Scientist: The target is a glyoxalase-like domain-containing protein from actinomycetes, and the binder is an antibody Fv.

Target sequence: MRLAGGYPVVITERLRECRDFYVGRLGFAVVFEADWFVLLDGGGVAVAFMLPEHPSAPPSPGPHTGDGAFLTLQVTDAAAEYATLLAAGVEIALPLTDEPWGQRRFGLVDPAGQWVDVVEQIQPEPGWWDPYIG

Starting heavy and light chains: VH: QVQLVQSGAEVKKPGSSVKVSCKASGGTFSRHNLGWVRQAPGQGLEWMGVIIQMLGMADYPQRFQGRVTITADESTATAYMELRSLRSDDTAVYYCAREYLLRGSPKALEYWGQGTLVTVSS VL: DIQMTQSPSSLSASVGDRVTITCRASDMGDNDANWYQHKPGEAPKLLIYSTDTLETGVPSRFSGSGSGTDFTLTINNLQPEDFATYYCQQHYLSRYSFGGGTKVEIK

Here is the predicted structure of the unmutated complex.
Amino acid sequence: MRLAGGYPVVITERLRECRDFYVGRLGFAVVFEADWFVLLDGGGVAVAFMLPEHPSAPPSPGPHTGDGAFLTLQVTDAAAEYATLLAAGVEIALPLTDEPWGQRRFGLVDPAGQWVDVVEQIQPEPGWWDPYIG
Amino acid sequence: QVQLVQSGAEVKKPGSSVKVSCKASGGTFSRHNLGWVRQAPGQGLEWMGVIIQMLGMADYPQRFQGRVTITADESTATAYMELRSLRSDDTAVYYCAREYLLRGSPKALEYWGQGTLVTVSS
Amino acid sequence: DIQMTQSPSSLSASVGDRVTITCRASDMGDNDANWYQHKPGEAPKLLIYSTDTLETGVPSRFSGSGSGTDFTLTINNLQPEDFATYYCQQHYLSRYSFGGGTKVEIK
Repeated sequence: MRLAGGYPVVITERLRECRDFYVGRLGFAVVFEADWFVLLDGGGVAVAFMLPEHPSAPPSPGPHTGDGAFLTLQVTDAAAEYATLLAAGVEIALPLTDEPWGQRRFGLVDPAGQWVDVVEQIQPEPGWWDPYIG
Repeated sequence: QVQLVQSGAEVKKPGSSVKVSCKASGGTFSRHNLGWVRQAPGQGLEWMGVIIQMLGMADYPQRFQGRVTITADESTATAYMELRSLRSDDTAVYYCAREYLLRGSPKALEYWGQGTLVTVSS
Repeated sequence: DIQMTQSPSSLSASVGDRVTITCRASDMGDNDANWYQHKPGEAPKLLIYSTDTLETGVPSRFSGSGSGTDFTLTINNLQPEDFATYYCQQHYLSRYSFGGGTKVEIK
């Protein structure tokens, strides 16, 4: 398969709330917007949202429930992003923490109920990965 | 620096078609929407449609639906606008333009090609 | 689609004058407007986006204001290079709507 691009599509009734959250709080730009669909770009990371009842929706997935998937946004300074969002009154779902596997991260929940992990790569604790890489 | 360079002027007969090219340089091509605007003599600016490259689709206003095709070729960083069944009132300067993507801003057309004069006459 | 009604269709002014161009949208759309300058033989040039934000390199004598359906472009201290036609524009749901234009003539 030779890919020309890709983006996840989150099925939700809360199309405009998602647009406003990603644009207004996370700094995404609107690439395309219709009354049933929005495509957002965060500088090389794309995400889309669509209404559940539109005929173009695939036959299998129902509306997003918040389970089984999450979005990771990799940033250069997680502490700065955390402070900005706190000052703006955004609810933090998981506070900023340095994780032993090598991430400084915090978590948000978007209006569709999707977990959003905001991560900065840091050095893992020595040996943390050894049991997992075999 | 983004630059948009269009193909040269054309003279066409009624009933024929025209295909205008717009080559982009100085930026990321495939993540940007490229739109087309024309201006007939003595008239204002008229929106013709856009290629939304990240979706692989184009969108056109109703009056051009069925007559216009807007495409893009990533390998050459070139967008194309084809207008079919030409009439004399299609005589205009045709511009390509790239959408300006900013946080929380309504879209605007920041970078414009130099324009292509298409003259339709018998 | 949103209709943009621009007035006046033309005006004459002297160097140093303050001129005001208005634009009215038939519906709120994106609740913002953009402004372009268009000179004969050149491509249109973005002046103002998001109602009141100047594009890079645009002189501070240009300003924009408005909200809802009513928008204004103001040129203070009009200069000879400001002779042009000015267009307002709104974008809503992937559609662009342009005003009819205002031709500014320098006496």

What does the site look like?

Colleague: It centers on the target's strand from Ala29 to Ala34, with Phe37, Leu39 and Asp41 nearby. Heavy Ile52, Met54, Leu55 and Met57 cover a hydrophobic patch around target Phe32, while heavy Asn33, heavy Lys107 and light Ser94 hydrogen-bond to the strand's backbone. Numbering runs sequentially along each chain. All structures and binding effects here are model predictions, not experimental findings.

Scientist: Should I expect heavy Met54Arg + heavy Leu102Arg + light His91Asn to boost binding?

Colleague: Yes, a boost is predicted, and all three carry forward. Heavy Met54 lies against target Val31 and Leu39. Arginine gives up Leu39, keeps Val31 and forms a salt bridge with Asp41. Heavy 102 only grazes target Ala29 either way, and light 91 has no lasting contact. Elsewhere, heavy Asp59 gains contact with target Phe32, heavy Arg31 leaves Gly44, and heavy Lys107 loses its bond to Val30. The salt bridge is a plausible cause, though it isn't isolated.

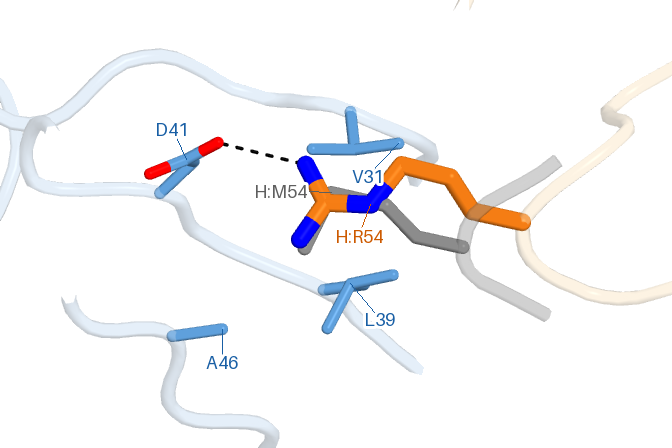
Heavy Met54Arg near target Val31, Leu39 and Asp41, with the old side chain gray, the new one orange and target residues blue. In every panel, a dashed line is a polar contact in that particular model; the text counts only contacts that most of the models share.

Scientist: Should heavy Leu55Tyr + heavy Asp59Tyr go into the affinity-maturation round?

Colleague: No; the pair is predicted to undermine binding severely. Heavy Leu55 nestles among target Tyr7, Phe32, Phe37 and Leu39, and heavy Asp59 also meets Phe32. The variant has no reliable modelled placement, so its contacts are unknown. Two bulky rings may overcrowd the patch, but either could be responsible.

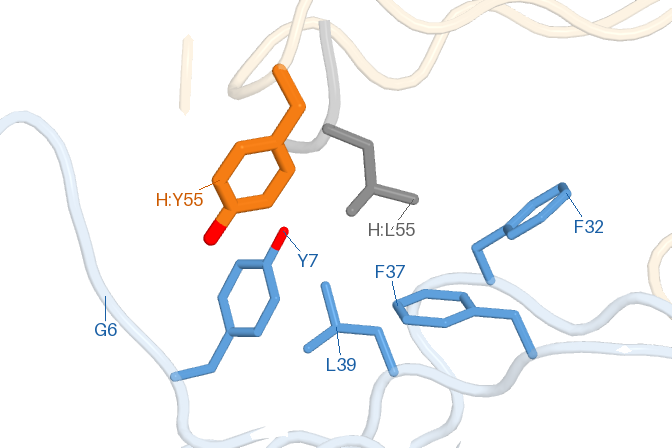
Heavy Leu55Tyr, laid onto the earlier design's pose, among target Tyr7, Phe32, Phe37 and Leu39.

Scientist: Is heavy Ser105Leu an improvement or a regression over the best design so far?

Colleague: Neither; predicted binding is on par, so serine stays. In this CDR-H3 position, serine has no persistent contact and leucine just brushes target Val23. Heavy Arg54 also settles against Asp41. The leucine probably buries too little surface to matter.

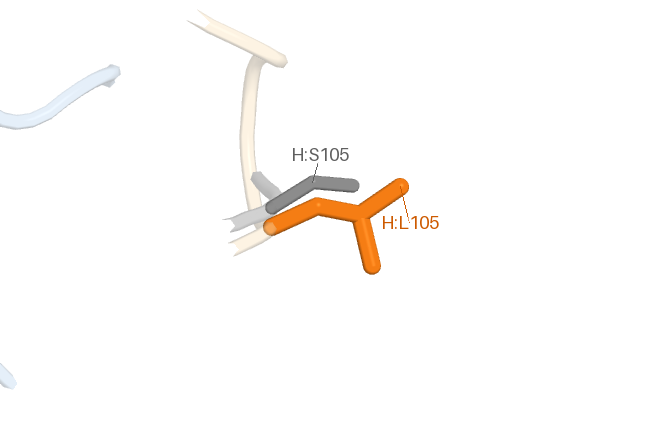
Heavy Ser105Leu, with no target residue close enough to draw.

Scientist: What consequence does light Thr53Asn have for binding?

Colleague: Essentially none is predicted, and threonine stays. Neither polar side chain engages the target from this spot in CDR-L2.

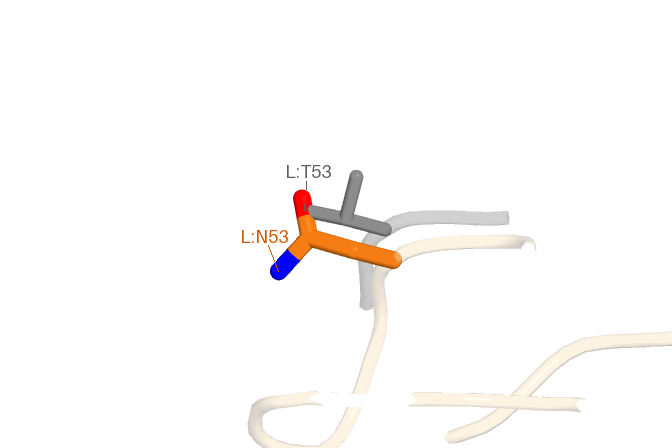
Light Thr53Asn, with no target residue within drawing range.

Scientist: I'd welcome your opinion on whether heavy Arg102Tyr + heavy Gly104Asn + light Leu93Gln pushes affinity up or down.

Colleague: Down, by prediction, so the set is dropped. Heavy Gly104 makes backbone hydrogen bonds with target Gly27 and Phe28, whereas asparagine only skims Val23, Gly24 and Phe28. Glycine may permit a close approach that a side chain hinders. Light Leu93 rests on target Glu33, Ala34 and Asp35, but glutamine merely grazes the two acids. Heavy 102 stays marginal beside Ala29. Either loss could contribute.

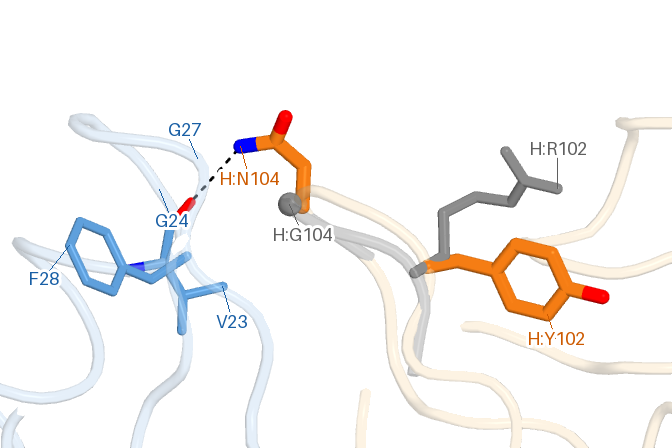
Heavy Gly104Asn and heavy Arg102Tyr near target Val23, Gly24, Gly27 and Phe28.

Scientist: Should I expect heavy Thr28Ser to boost binding?

Colleague: No, expect no change; threonine stays. The mutation removes a methyl group from a CDR-H1 residue with no regular target contact before or after.

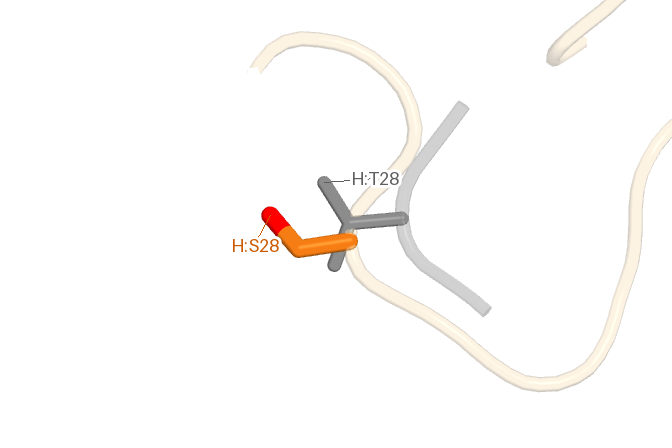
Heavy Thr28Ser, with no target residue near enough to show.

Scientist: Should heavy Asn33Met + heavy Asp59Phe go into the maturation round?

Colleague: No; predicted binding falls sharply. Heavy Asn33 hydrogen-bonds to the backbone of target Val31, which methionine's side chain cannot do comparably, and phenylalanine adds bulk beside target Phe32. Again there is no trustworthy placement. Both designs with a ring at heavy 59 fare badly, which suggests limited room, but each includes another suspect.

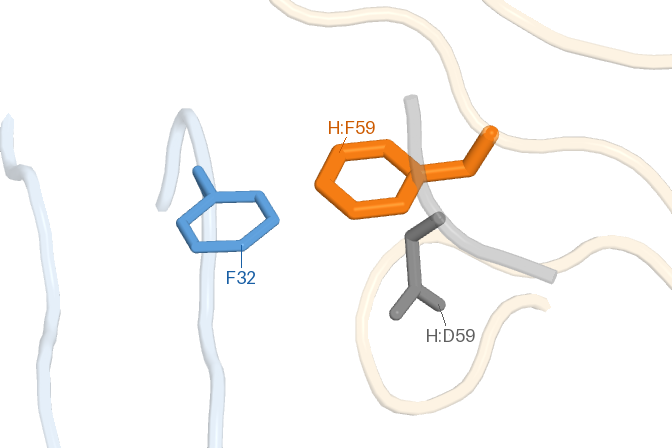
Heavy Asp59Phe beside target Phe32.

Scientist: Is heavy Leu101Met + light Leu93Phe + light Ser94Asn an improvement or a regression?

Colleague: A predicted regression, so none is kept. Heavy Met101 retains leucine's contact with target Val31 and adds Asp41. Light Asn94 preserves serine's contact with Phe32 and its bond to the Glu33 backbone. However, light Phe93 holds only Glu33, losing Ala34 and Asp35, and heavy Asp59 leaves Phe32. Those losses may outweigh the gain.

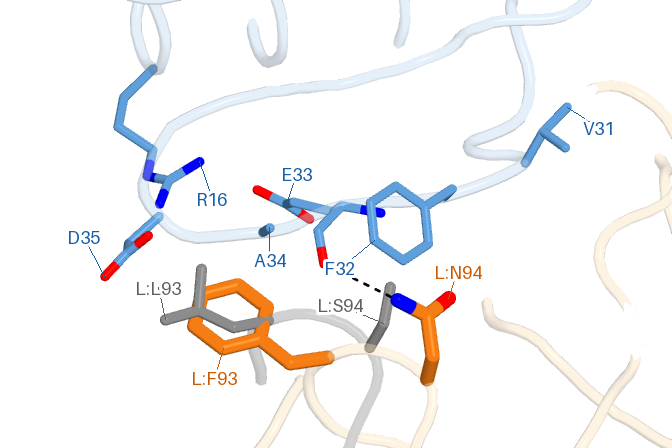
Light Leu93Phe and light Ser94Asn along target Phe32, Glu33, Ala34 and Asp35.

Scientist: What does heavy Lys107Arg + light Leu93Phe + light Ser94Asp do to binding?

Colleague: Binding is predicted to weaken, and the set is discarded. This time light Phe93 keeps all of leucine's contacts and adds target Arg16, so the ring doesn't always shed them. Heavy Lys107 lies on target Val30 and bonds to the Val31 backbone, while arginine only skims the strand. Light Asp94 stays on Phe32 but loses the bond to Glu33, and heavy Asp59 again leaves Phe32. The missing backbone bonds are a likely cost, despite the conserved charge at heavy 107.

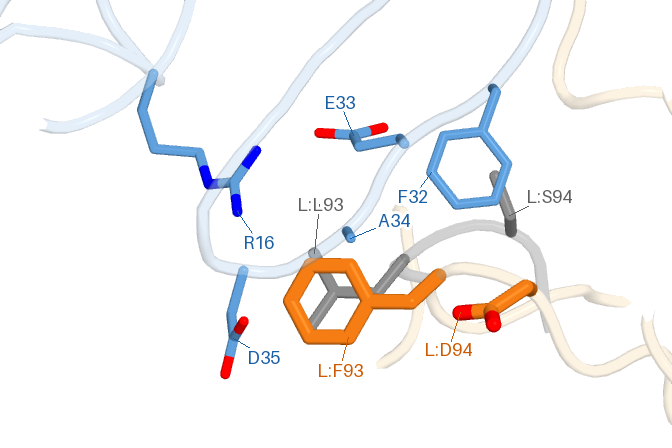
Light Leu93Phe and light Ser94Asp near target Arg16, Phe32, Glu33, Ala34 and Asp35.

Scientist: Does heavy Arg103Leu + light Leu93Val push affinity up or down?

Colleague: Down in the predictions, so both are left behind. Heavy Arg103 lies against target Gly27 and Gly42 and bonds to the Gly42 backbone. Leucine has no side-chain donor and just brushes Phe28 and Ala29. The shorter light Val93 reaches only target Ala34. Both losses may matter.

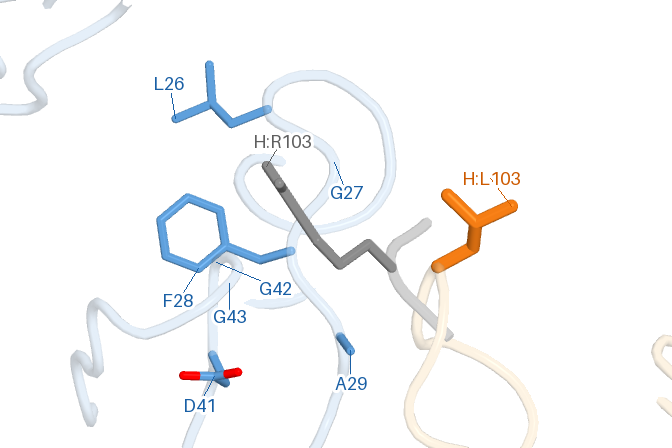
Heavy Arg103Leu near target Gly27, Phe28, Ala29 and Gly42.

Scientist: Should I expect heavy Tyr100Ser to boost binding?

Colleague: Yes, a boost is predicted, and serine joins the best design so far. Neither residue holds a consistent target contact. Heavy Arg54 sits closer against target Asp41, but that also happens with heavy Ser105Leu without benefit. The contacts don't explain the gain; perhaps a smaller side chain lets CDR-H3 settle better.

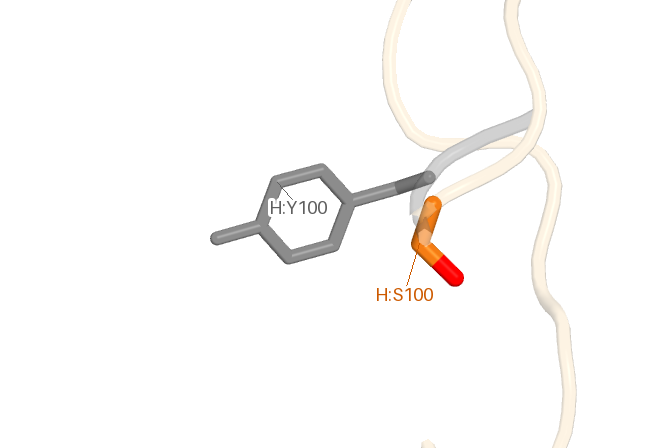
Heavy Tyr100Ser, with no target residue close enough to draw.

Scientist: Should heavy Gln53Pro + light Asp32Tyr go into the maturation round?

Colleague: Yes; the pair is predicted to boost binding, and both carry forward. Neither position engages the target before or after, so contacts offer no explanation. Proline might stiffen CDR-H2, and tyrosine removes a negative charge from CDR-L1, but their effects can't be separated.

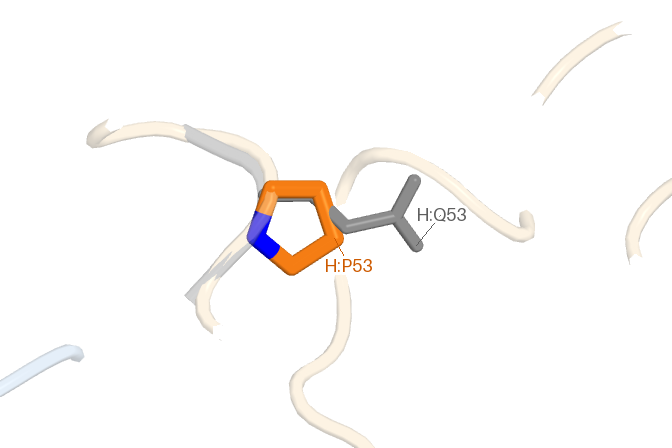
Heavy Gln53Pro, with no target residue within drawing range.

Scientist: Is heavy Ser100Met + heavy Arg103Asn + heavy Lys107Phe an improvement or a regression?

Colleague: A predicted regression, so it is set aside. Heavy Met100 loses serine's faint touch on target Val30. Heavy Asn103 trades arginine's backbone bonds with Gly27 and Gly42 for ones with Val23, Gly27 and Phe28. Heavy Phe107 keeps Val30 but loses Val31 and its hydrogen bond. Heavy Leu101 also leaves Val31, heavy Arg54 loosens against Asp41, and light Ser94 loses a backbone bond with Glu33. The new bonds apparently can't offset a looser grip on the strand.

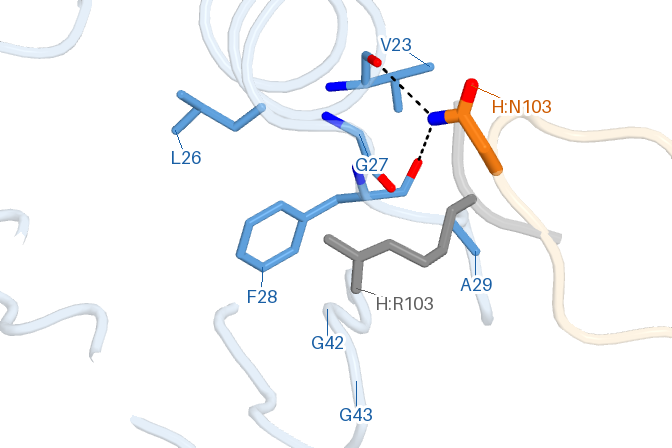
Heavy Arg103Asn near target Val23, Gly27, Phe28 and Gly42.

Scientist: What consequence does heavy Arg31Tyr + heavy Leu101Tyr + heavy Ser105Val have?

Colleague: Modelled binding becomes weaker, and none is kept. Heavy Tyr31 forfeits arginine's salt bridge with target Asp41, and heavy Arg54 loosens there too. Heavy Tyr101 keeps leucine's contacts with Ala29, Val31 and Asp41 and adds a hydrogen bond to Asp41. Heavy 105 still only grazes Val23. Despite small gains at target Gly42 and Val30, a neutral bond may be a poor substitute for the charge pair.

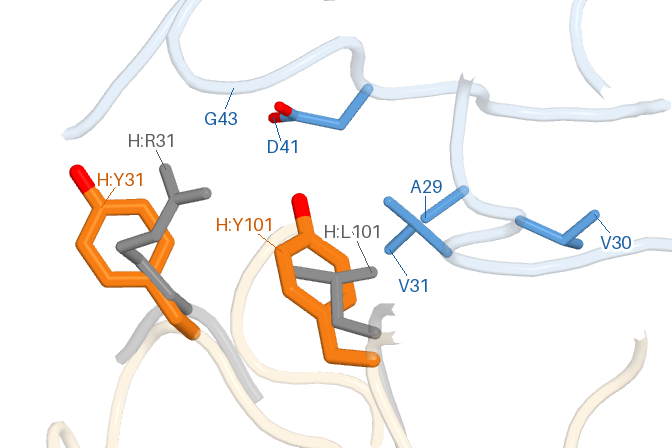
Heavy Leu101Tyr and heavy Arg31Tyr near target Ala29, Val31 and Asp41.

Scientist: Which design is best overall?

Colleague: The one with heavy Gln53Pro + Met54Arg + Tyr100Ser + Leu102Arg and light Asp32Tyr + His91Asn. It is predicted to bind far better than the start, with a confidently modelled interface.

Its sequences are: VH: QVQLVQSGAEVKKPGSSVKVSCKASGGTFSRHNLGWVRQAPGQGLEWMGVIIPRLGMADYPQRFQGRVTITADESTATAYMELRSLRSDDTAVYYCARESLRRGSPKALEYWGQGTLVTVSS VL: DIQMTQSPSSLSASVGDRVTITCRASDMGDNYANWYQHKPGEAPKLLIYSTDTLETGVPSRFSGSGSGTDFTLTINNLQPEDFATYYCQQNYLSRYSFGGGTKVEIK

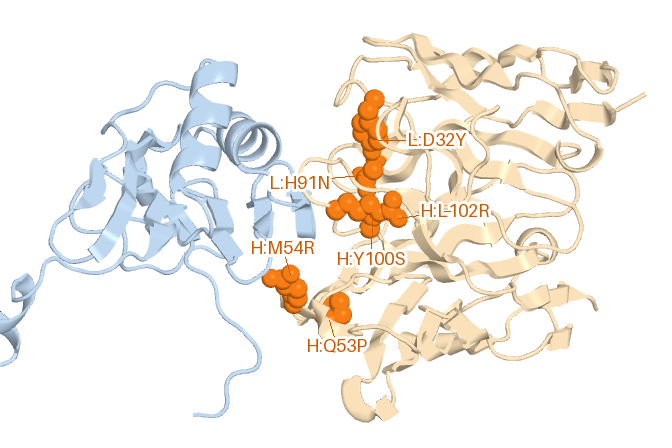
The final complex, with the target pale blue, the binder pale orange and side chains that differ from the start as orange spheres.

Scientist: What does this target want from a binder?

Colleague: The predictions favor moderately sized hydrophobic side chains around target Phe32, as in heavy Ile52, Leu55 and Met57, with heavy Leu101 on Val31 and light Leu93 along Glu33 to Asp35. They favor backbone hydrogen bonds to the target's strand from heavy Asn33, heavy Lys107 and light Ser94, and to neighboring backbone from heavy Arg103 and Gly104.

The favored charges are complementary: heavy Arg31 and Arg54 pair with target Asp41, and light Asp30 with Arg16 and Arg19, although it also sits near the like-charged Glu33. Off the interface, the predictions prefer serine to tyrosine at heavy 100.

They disfavor rings at heavy 55 and 59, replacing light Leu93, and sacrificing bonds to the strand or Asp41, though all those warnings come from combined mutations.